# Shaping a nanobody against tRNA 2-thiouridine synthesizing protein D

The starting design is a 120-residue nanobody that sits mainly against a helical stretch of tRNA 2-thiouridine synthesizing protein D from Umboniibacter. All structures and binding effects described here are computed predictions, not experimental findings.

Target sequence: MKFSLLISCAPQLSEMHHNALSFAQAVLDSGHTLESVFFWGEGTSTALKTSVSPRDEHDAATLWRDIAALGGTDLNVCIASATRRGILNKSEAKRHDLPDATVASGFNIVGLGALIEAELSADRVVRF

Starting nanobody: EVQLVESGGGLVQAGGSLRLSCAASGFTLRDIPAYWYRQAPGKEREWVAAIMVSGWTKYADSVKGRFTISRDNSKNTVYLQMNSLKPEDTAVYYCNVMRYIEGGDKEYYWGQGTQVTVSS

Modelled complex:
């Protein structure tokens, strides 16, 4: 069964984000496919490169990268939501005369087309 | 410069145990997934085990219950504990890590491999 997730909640402000991580892990542990995770709105804060955690803890971006590494899952970030929140890939950073990208490794900044493709491709789309 | 050095291979009787090590230099293993692969003579390289950054582990069906992957971040080293070894486990074992690069692309690094030979 093919799943994709839509995540609009910030990892530090909502227990729903922890539920999303647990759901993703359960999808993979049950032998299902997790095709993509789409972060938008407040959920895009997950992909901020400059968020750091103490060495004995893992931030949400790291946990999502684990899921992507194990499941072959695309981690997609809405370009409009990301730009509004200062989350930029290298080309967008250059366009604004900034020295470096601010999007965390493993996350792709995409337009609405990627969400539409996920909805057409997945058997289930789950919102958090 | 990123380097991975495997060690701990050798000759062992069937039913025996070995512990492989993969020491990393030039980067830290704490923040990236690590994998073990193996390649028997005349066969394609096959995945054996994975350990995620969070500690989430996965194994190939052929080794479940016999092999354990682990990581010691203080030594920047990944291990593969191999118990109840069988002749069909004979292979060169490779350590592999994956790093994300800009734009979501992935870059893979491989060690040189360590030979494991299991005699009947």
């Amino acid at each position: 069964m093919k799943f994709s997730l839509l995540i609009s909640c910030a990892p530090q402000l909502s227990e729903m984000h922890h539920n999303a991580l647990s759901f993703a892990q359960a999808v993979l542990d049950s032998g299902h496919t997790l095709e993509s995770v789409f972060f938008w709105g407040e959920g895009t804060s997950t992909a901020l490169k400059t968020s750091v955690s103490p060495r004995d803890e893992h931030d949400a971006a790291t946990l999502w990268r684990d899921i992507a590494a194990l499941g072959g899952t695309d981690l997609n970030v809405c370009i409009a939501s990301a730009t509004r929140r200062g989350i930029l890939n290298k080309s967008e950073a250059k366009r604004h005369d900034l020295p470096d990208a601010t999007v965390a490794s493993g996350f792709n900044i995409v337009g609405l087309g990627a969400l539409i493709e996920a909805e057409l491709s997945a058997d289930r789309v789950v919102r958090f | 410069e990123v380097q991975l050095v495997e060690s701990g291979g050798g000759l062992v009787q069937a039913g025996g145990s070995l512990r492989l090590s993969c020491a990393a230099s030039g980067f830290t293993l704490r923040d990236i997934p690590a994998y073990w692969y193996r390649q028997a003579p005349g066969k394609e390289r096959e995945w054996v085990a994975a350990i995620m950054v969070s500690g989430w582990t996965k194994y190939a069906d052929s080794v479940k219950g016999r092999f354990t992957i682990s990581r010691d971040n203080s030594k920047n080293t990944v291990y593969l504990q191999m118990n109840s070894l069988k002749p069909e486990d004979t292979a060169v074992y490779y350590c592999n890590v994956m790093r994300y690069i800009e734009g979501g692309d992935k870059e893979y690094y491989w060690g040189q491999g360590t030979q494991v030979t299991v005699s009947s």

Residues are numbered sequentially along each chain, not by an antibody scheme. The binder's CDR2 lies along the target helix carrying Thr62 to Leu70. Binder Val53 and Ser54 hydrogen-bond to target Asp66, while binder Trp56 reaches across to a second helix bearing Gln25, Leu28 and Asp29. In CDR3, Tyr100 rests against target Arg65 and Gly106, and Glu102 forms a salt bridge with target Lys90.

## 1. Pro33Ala/Met52Ala/Lys58Arg

Following Pro33Ala/Met52Ala/Lys58Arg, predicted affinity increases over the starting design. In CDR2, Lys58 only packs against target Leu70, whereas Arg58 packs against both Leu28 and Leu70 and hydrogen-bonds to their backbones, a role suited to its broad guanidinium group. Ala52 keeps methionine's contact with target Asp66 and adds Leu70. In CDR1, Ala33 retains little of proline's contact with target Ala69. No single substitution can take the credit, and all three enter the running best.

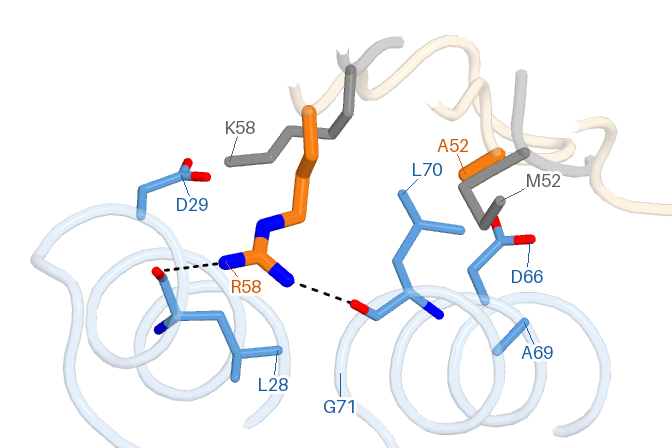
Lys58Arg and Met52Ala near target Leu28, Asp66 and Leu70, with old side chains gray, new ones orange and target residues blue. In every panel, a dashed line is a polar contact in that particular model; the text counts only contacts that most of the models share.

## 2. Thr28Ser/Gly104Leu/Asp105Glu

If Thr28Ser/Gly104Leu/Asp105Glu is applied, binding is expected to stay about flat. Binder positions 28 and 105 make no lasting target contact before or after. In CDR3, Leu104 reaches target Gly106, Phe107 and Asn108, which glycine does not, and binder Gly103 gains a backbone hydrogen bond to Gly106. The extra contacts bring no clear net benefit, so the running best stands.

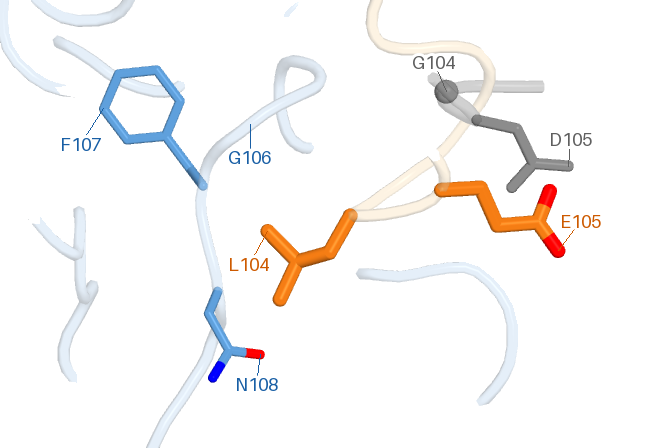
Gly104Leu and Asp105Glu with target Gly106, Phe107 and Asn108.

## 3. Tyr35Val/Ala52Ser/Tyr100Phe

The Tyr35Val/Ala52Ser/Tyr100Phe combination compromises predicted affinity and is set aside. Tyr35 in CDR1 packs against target Ala69 and hydrogen-bonds to its backbone, and the shorter valine does neither. Ser52 adds a hydrogen bond to target Asp66, while Phe100 keeps tyrosine's packing and adds target Ala68 and Ala69. These gains do not rescue the variant.

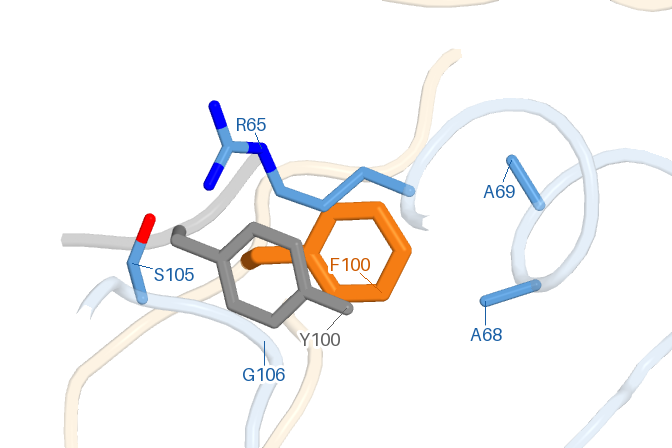
Tyr100Phe beside target Arg65, Ala68, Ala69, Ser105 and Gly106.

## 4. Ser54Asn/Trp56Ala

Following Ser54Asn/Trp56Ala, the modelled complex shows severely impaired binding, and the nanobody cannot be placed reliably. In the running best, Ser54 hydrogen-bonds to target Asp66 through both backbone and side chain. Trp56 covers target Gln25, Leu28, Ile67 and Leu70 and hydrogen-bonds to Asp29. Alanine cannot replace that broad ring, and asparagine may fit poorly where serine sits, so either could be responsible.

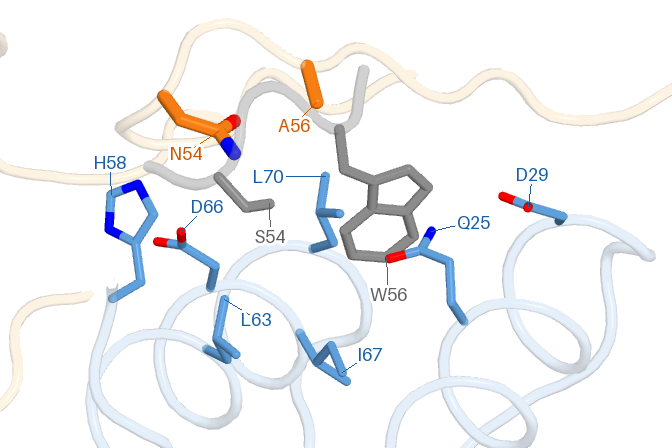
Trp56Ala and Ser54Asn near target Gln25, Asp29, Asp66, Ile67 and Leu70.

## 5. Tyr35Val

With Tyr35Val alone, predicted affinity decreases relative to the running best, which is retained. Valine again loses both the packing and the hydrogen bond at target Ala69. This substitution is thus unfavorable in itself and may account for the decline in variant 3.

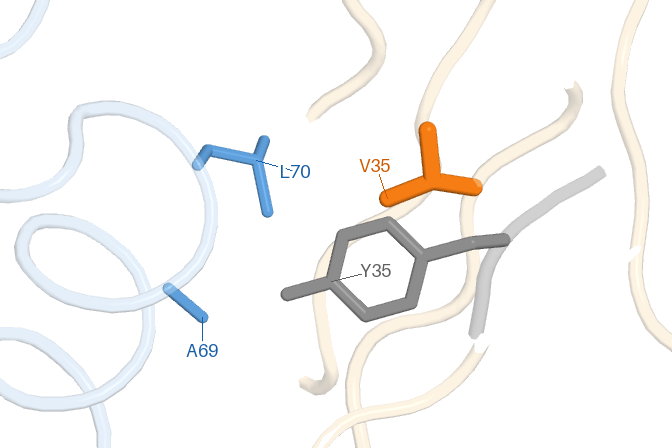
Tyr35Val near target Ala69 and Leu70.

## 6. Tyr35His

If Tyr35His is applied, binding is predicted to go up, and the variant becomes the running best. Histidine only grazes target Ala69 and lacks tyrosine's hydrogen bond, so the contacts do not explain the gain. Since valine and histidine both lose that bond, its loss cannot be the whole explanation for valine's result. A compact, flat ring may simply fit here better than a larger ring or a branched side chain.

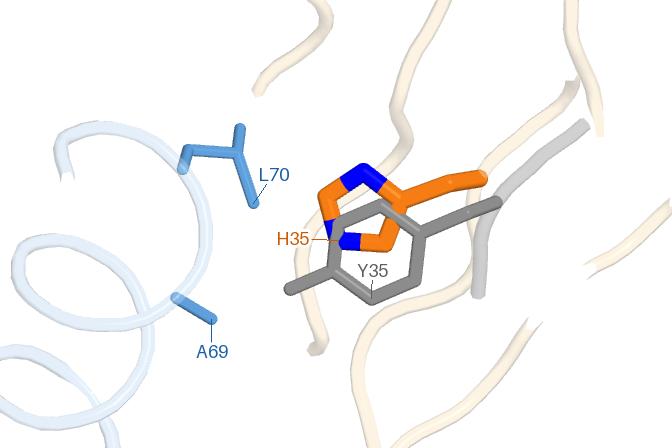
Tyr35His near target Ala69 and Leu70.

## 7. Val53Leu/Ser54Tyr

The Val53Leu/Ser54Tyr pair sharply compromises predicted affinity, leaving no trustworthy binding arrangement. In the running best, Val53 packs against target Thr62, and both binder residues make backbone hydrogen bonds to target Asp66. Such bonds require a close approach, which larger side chains probably obstruct. Neither substitution is kept.

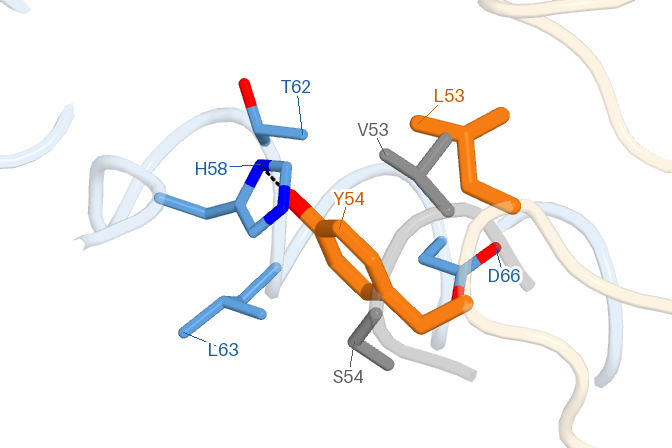
Ser54Tyr and Val53Leu beside target His58, Thr62, Leu63 and Asp66.

## 8. Ser54His/Thr57Val/Tyr100Thr

Following Ser54His/Thr57Val/Tyr100Thr, computed binding is greatly impaired and the nanobody's position becomes uncertain. Binder Thr57 has no regular target contact to lose. However, histidine replaces the small hydroxyl group that engages target Asp66, and threonine removes the ring resting on target Arg65, Ser105 and Gly106. Asparagine, tyrosine and histidine at binder position 54 all suggest limited room, although each comes with other substitutions.

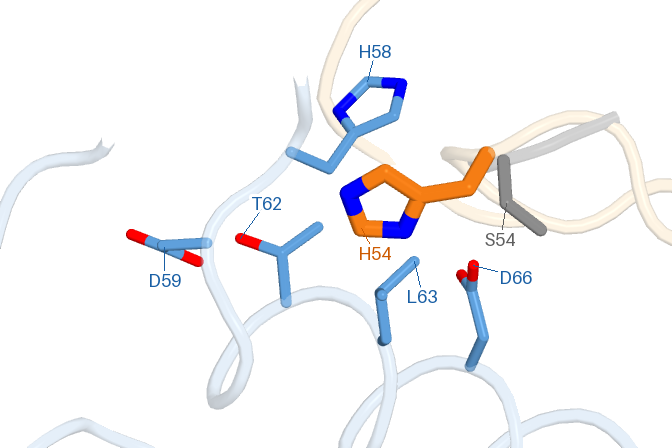
Ser54His near target His58, Thr62, Leu63 and Asp66.

## 9. Arg58Tyr

Predicted affinity following Arg58Tyr decreases steeply, and no convincing complex emerges. In the running best, Arg58 packs against target Leu28 and Leu70, hydrogen-bonds to both backbones and forms a salt bridge with target Asp29. Tyrosine offers bulk but neither the positive charge nor several hydrogen-bond donors. This lone substitution points to arginine as an anchor, and Arg58 stays.

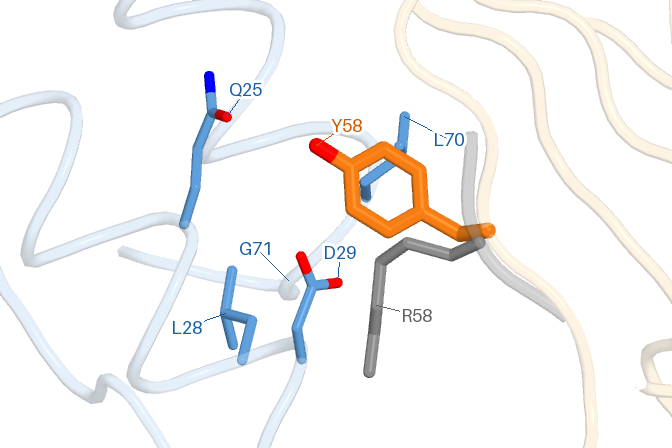
Arg58Tyr near target Leu28, Asp29 and Leu70.

## 10. Ile32Tyr/Ala52Leu/Arg58Lys

If Ile32Tyr/Ala52Leu/Arg58Lys is applied, binding is expected to go down, so the running best holds. Lys58 keeps the salt bridge with target Asp29 and the packing on Leu70, but loses Leu28 and the backbone hydrogen bonds. Leu52 and binder Ala50 both lose touch with target Leu70, and binder Trp56 loses Asp29. Position 32 has no stable contact either way. Charge alone may be insufficient at position 58, though leucine could also be disturbing the fit of CDR2.

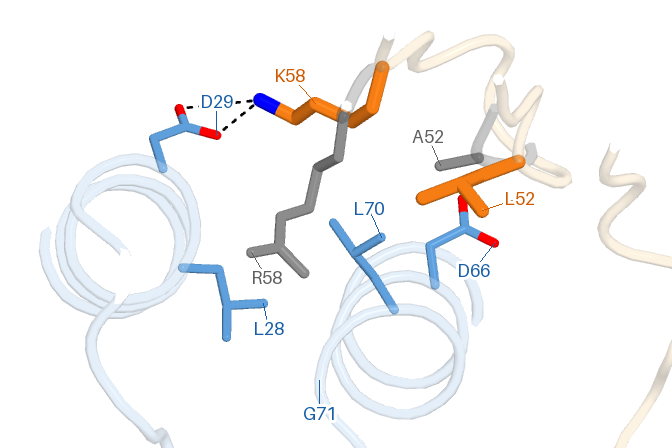
Arg58Lys and Ala52Leu near target Leu28, Asp29, Asp66 and Leu70.

## 11. Tyr100Glu

The Tyr100Glu substitution compromises predicted affinity and is not adopted. Glutamate hydrogen-bonds to target Ser105 and the backbone of Gly106, but gives up tyrosine's packing against Arg65 and Gly106. Despite its negative charge, it forms no salt bridge with Arg65. This patch appears to value a ring's surface over added polar bonds, perhaps because a carboxylate is costly to remove from water.

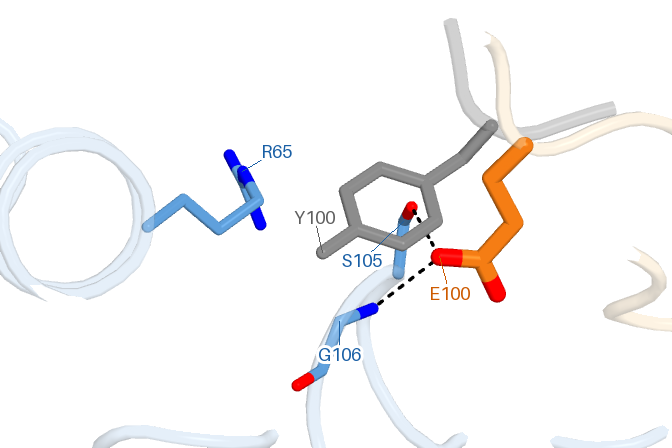
Tyr100Glu beside target Arg65, Ser105 and Gly106.

## 12. Ile32Phe/Gly104Leu

Following Ile32Phe/Gly104Leu, the complex shows improved predicted binding, and both substitutions join the running best. Leu104 packs against target Gly106 and Asn108, where glycine makes no lasting contact. Phe32, like isoleucine, has no steady hold on the target. Elsewhere, binder Ser54, Trp56 and Met98 gain packing against target His58, Asp66 and Ala69, respectively. Leu104 also appears in the neutral variant 2, so the gain may depend on its context, possibly on Phe32 helping to shape the loops.

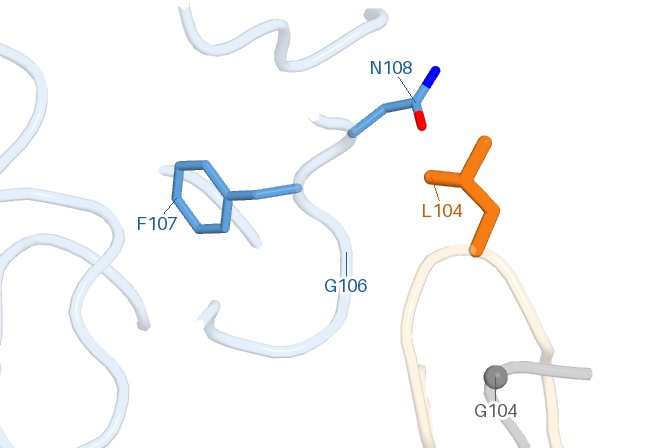
Gly104Leu beside target Gly106, Phe107 and Asn108.

## 13. Ala50Lys/Trp56Phe/Arg58Trp

With Ala50Lys/Trp56Phe/Arg58Trp, predicted affinity falls far below that of the running best, and the binding geometry is unresolved. All three original residues pack against target Leu70. Lysine brings a long, charged side chain to that hydrophobic spot, phenylalanine lacks the ring nitrogen with which Trp56 can bond to target Asp29, and tryptophan is unlikely to reproduce arginine's backbone hydrogen bonds. Any of these could contribute.

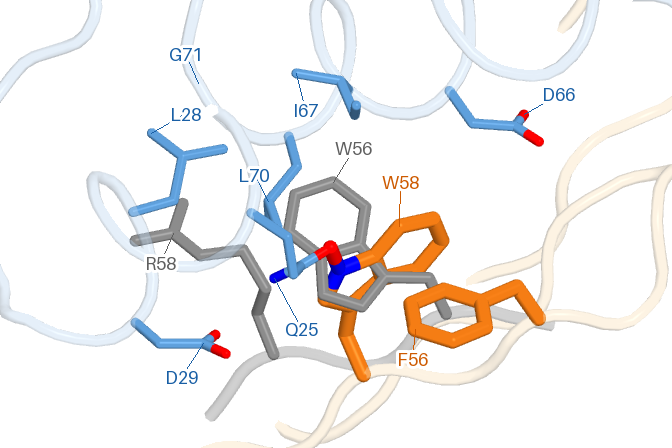
Arg58Trp and Trp56Phe near target Gln25, Leu28, Asp29, Ile67 and Leu70.

## 14. Asp105Glu

If Asp105Glu is applied, modelled binding stays roughly flat, and aspartate is retained. Neither side chain at this CDR3 position makes sustained contact with the target. Lengthening it by one carbon while preserving its charge apparently matters little.

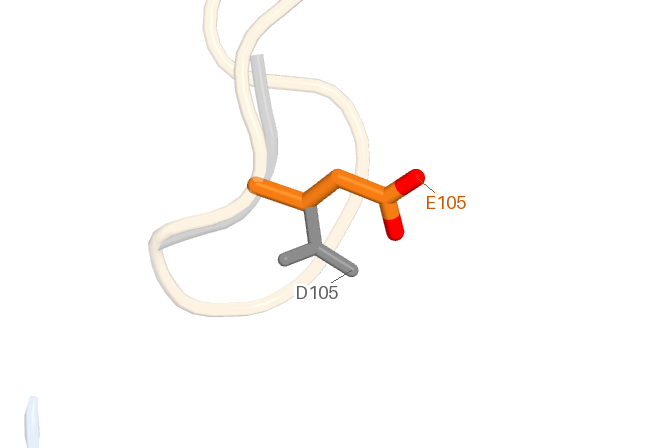
Asp105Glu, with no target residue close enough to be drawn.

## 15. Ile51Leu/Arg58Gly/Tyr100Asp

The Ile51Leu/Arg58Gly/Tyr100Asp combination heavily compromises predicted affinity, with no dependable placement on the target. Binder Ile51 only brushes target Leu70. Glycine, however, removes the entire side chain that grips target Leu28 and Leu70, and aspartate replaces the ring covering target Arg65, Ala68, Ser105 and Gly106. The result agrees with the single substitutions at positions 58 and 100, though it cannot apportion the loss.

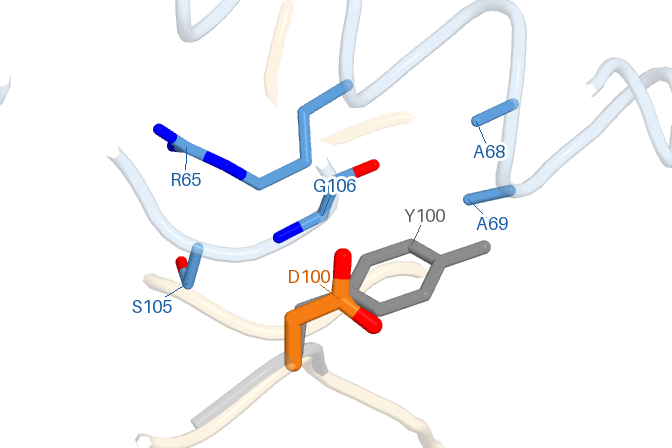
Tyr100Asp near target Arg65, Ala68, Ser105 and Gly106.

## The resulting design

The best design overall is variant 12, which carries Ile32Phe/Pro33Ala/Tyr35His/Met52Ala/Lys58Arg/Gly104Leu. It is predicted to bind far better than the starting nanobody, and its interface is modelled with confidence.

Final nanobody: EVQLVESGGGLVQAGGSLRLSCAASGFTLRDFAAHWYRQAPGKEREWVAAIAVSGWTRYADSVKGRFTISRDNSKNTVYLQMNSLKPEDTAVYYCNVMRYIEGLDKEYYWGQGTQVTVSS

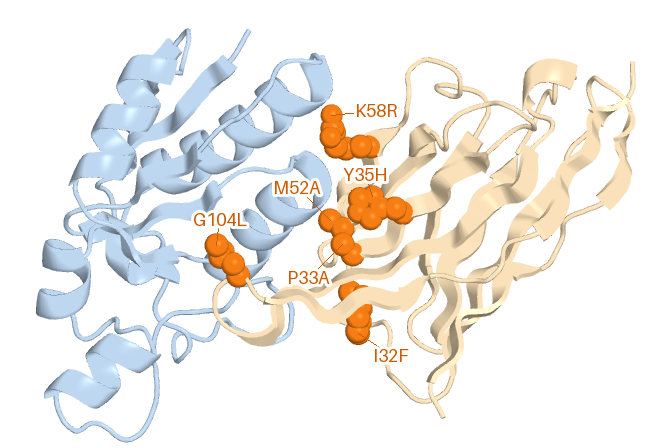
The whole final complex, with the target pale blue, the binder pale orange and side chains that differ from the start as orange spheres.

## What this target wants from a binder

The predictions favor a CDR2 fitted closely to the two target helices. Binder Trp56 supplies a broad ring that spans them and a hydrogen-bond donor for target Asp29, while binder Arg58 engages the backbones of target Leu28 and Leu70. Small residues at binder positions 50 and 52 nestle against Leu70, and Val53 and Ser54 hold target Asp66. Of these positions, only 58 is tested in isolation.

In CDR3, the favored pattern is an aromatic ring at position 100 against target Arg65 and the Ser105–Gly106 loop, with Glu102 paired to target Lys90. Leu104 extends the interface to target Asn108 and is favored together with binder Phe32. At binder position 35, histidine is preferred to tyrosine, and tyrosine to valine, despite histidine's slight contact.

The predictions argue against enlarging binder positions 50 and 52 to 54, shrinking Trp56, replacing Arg58, or putting an acidic side chain at position 100.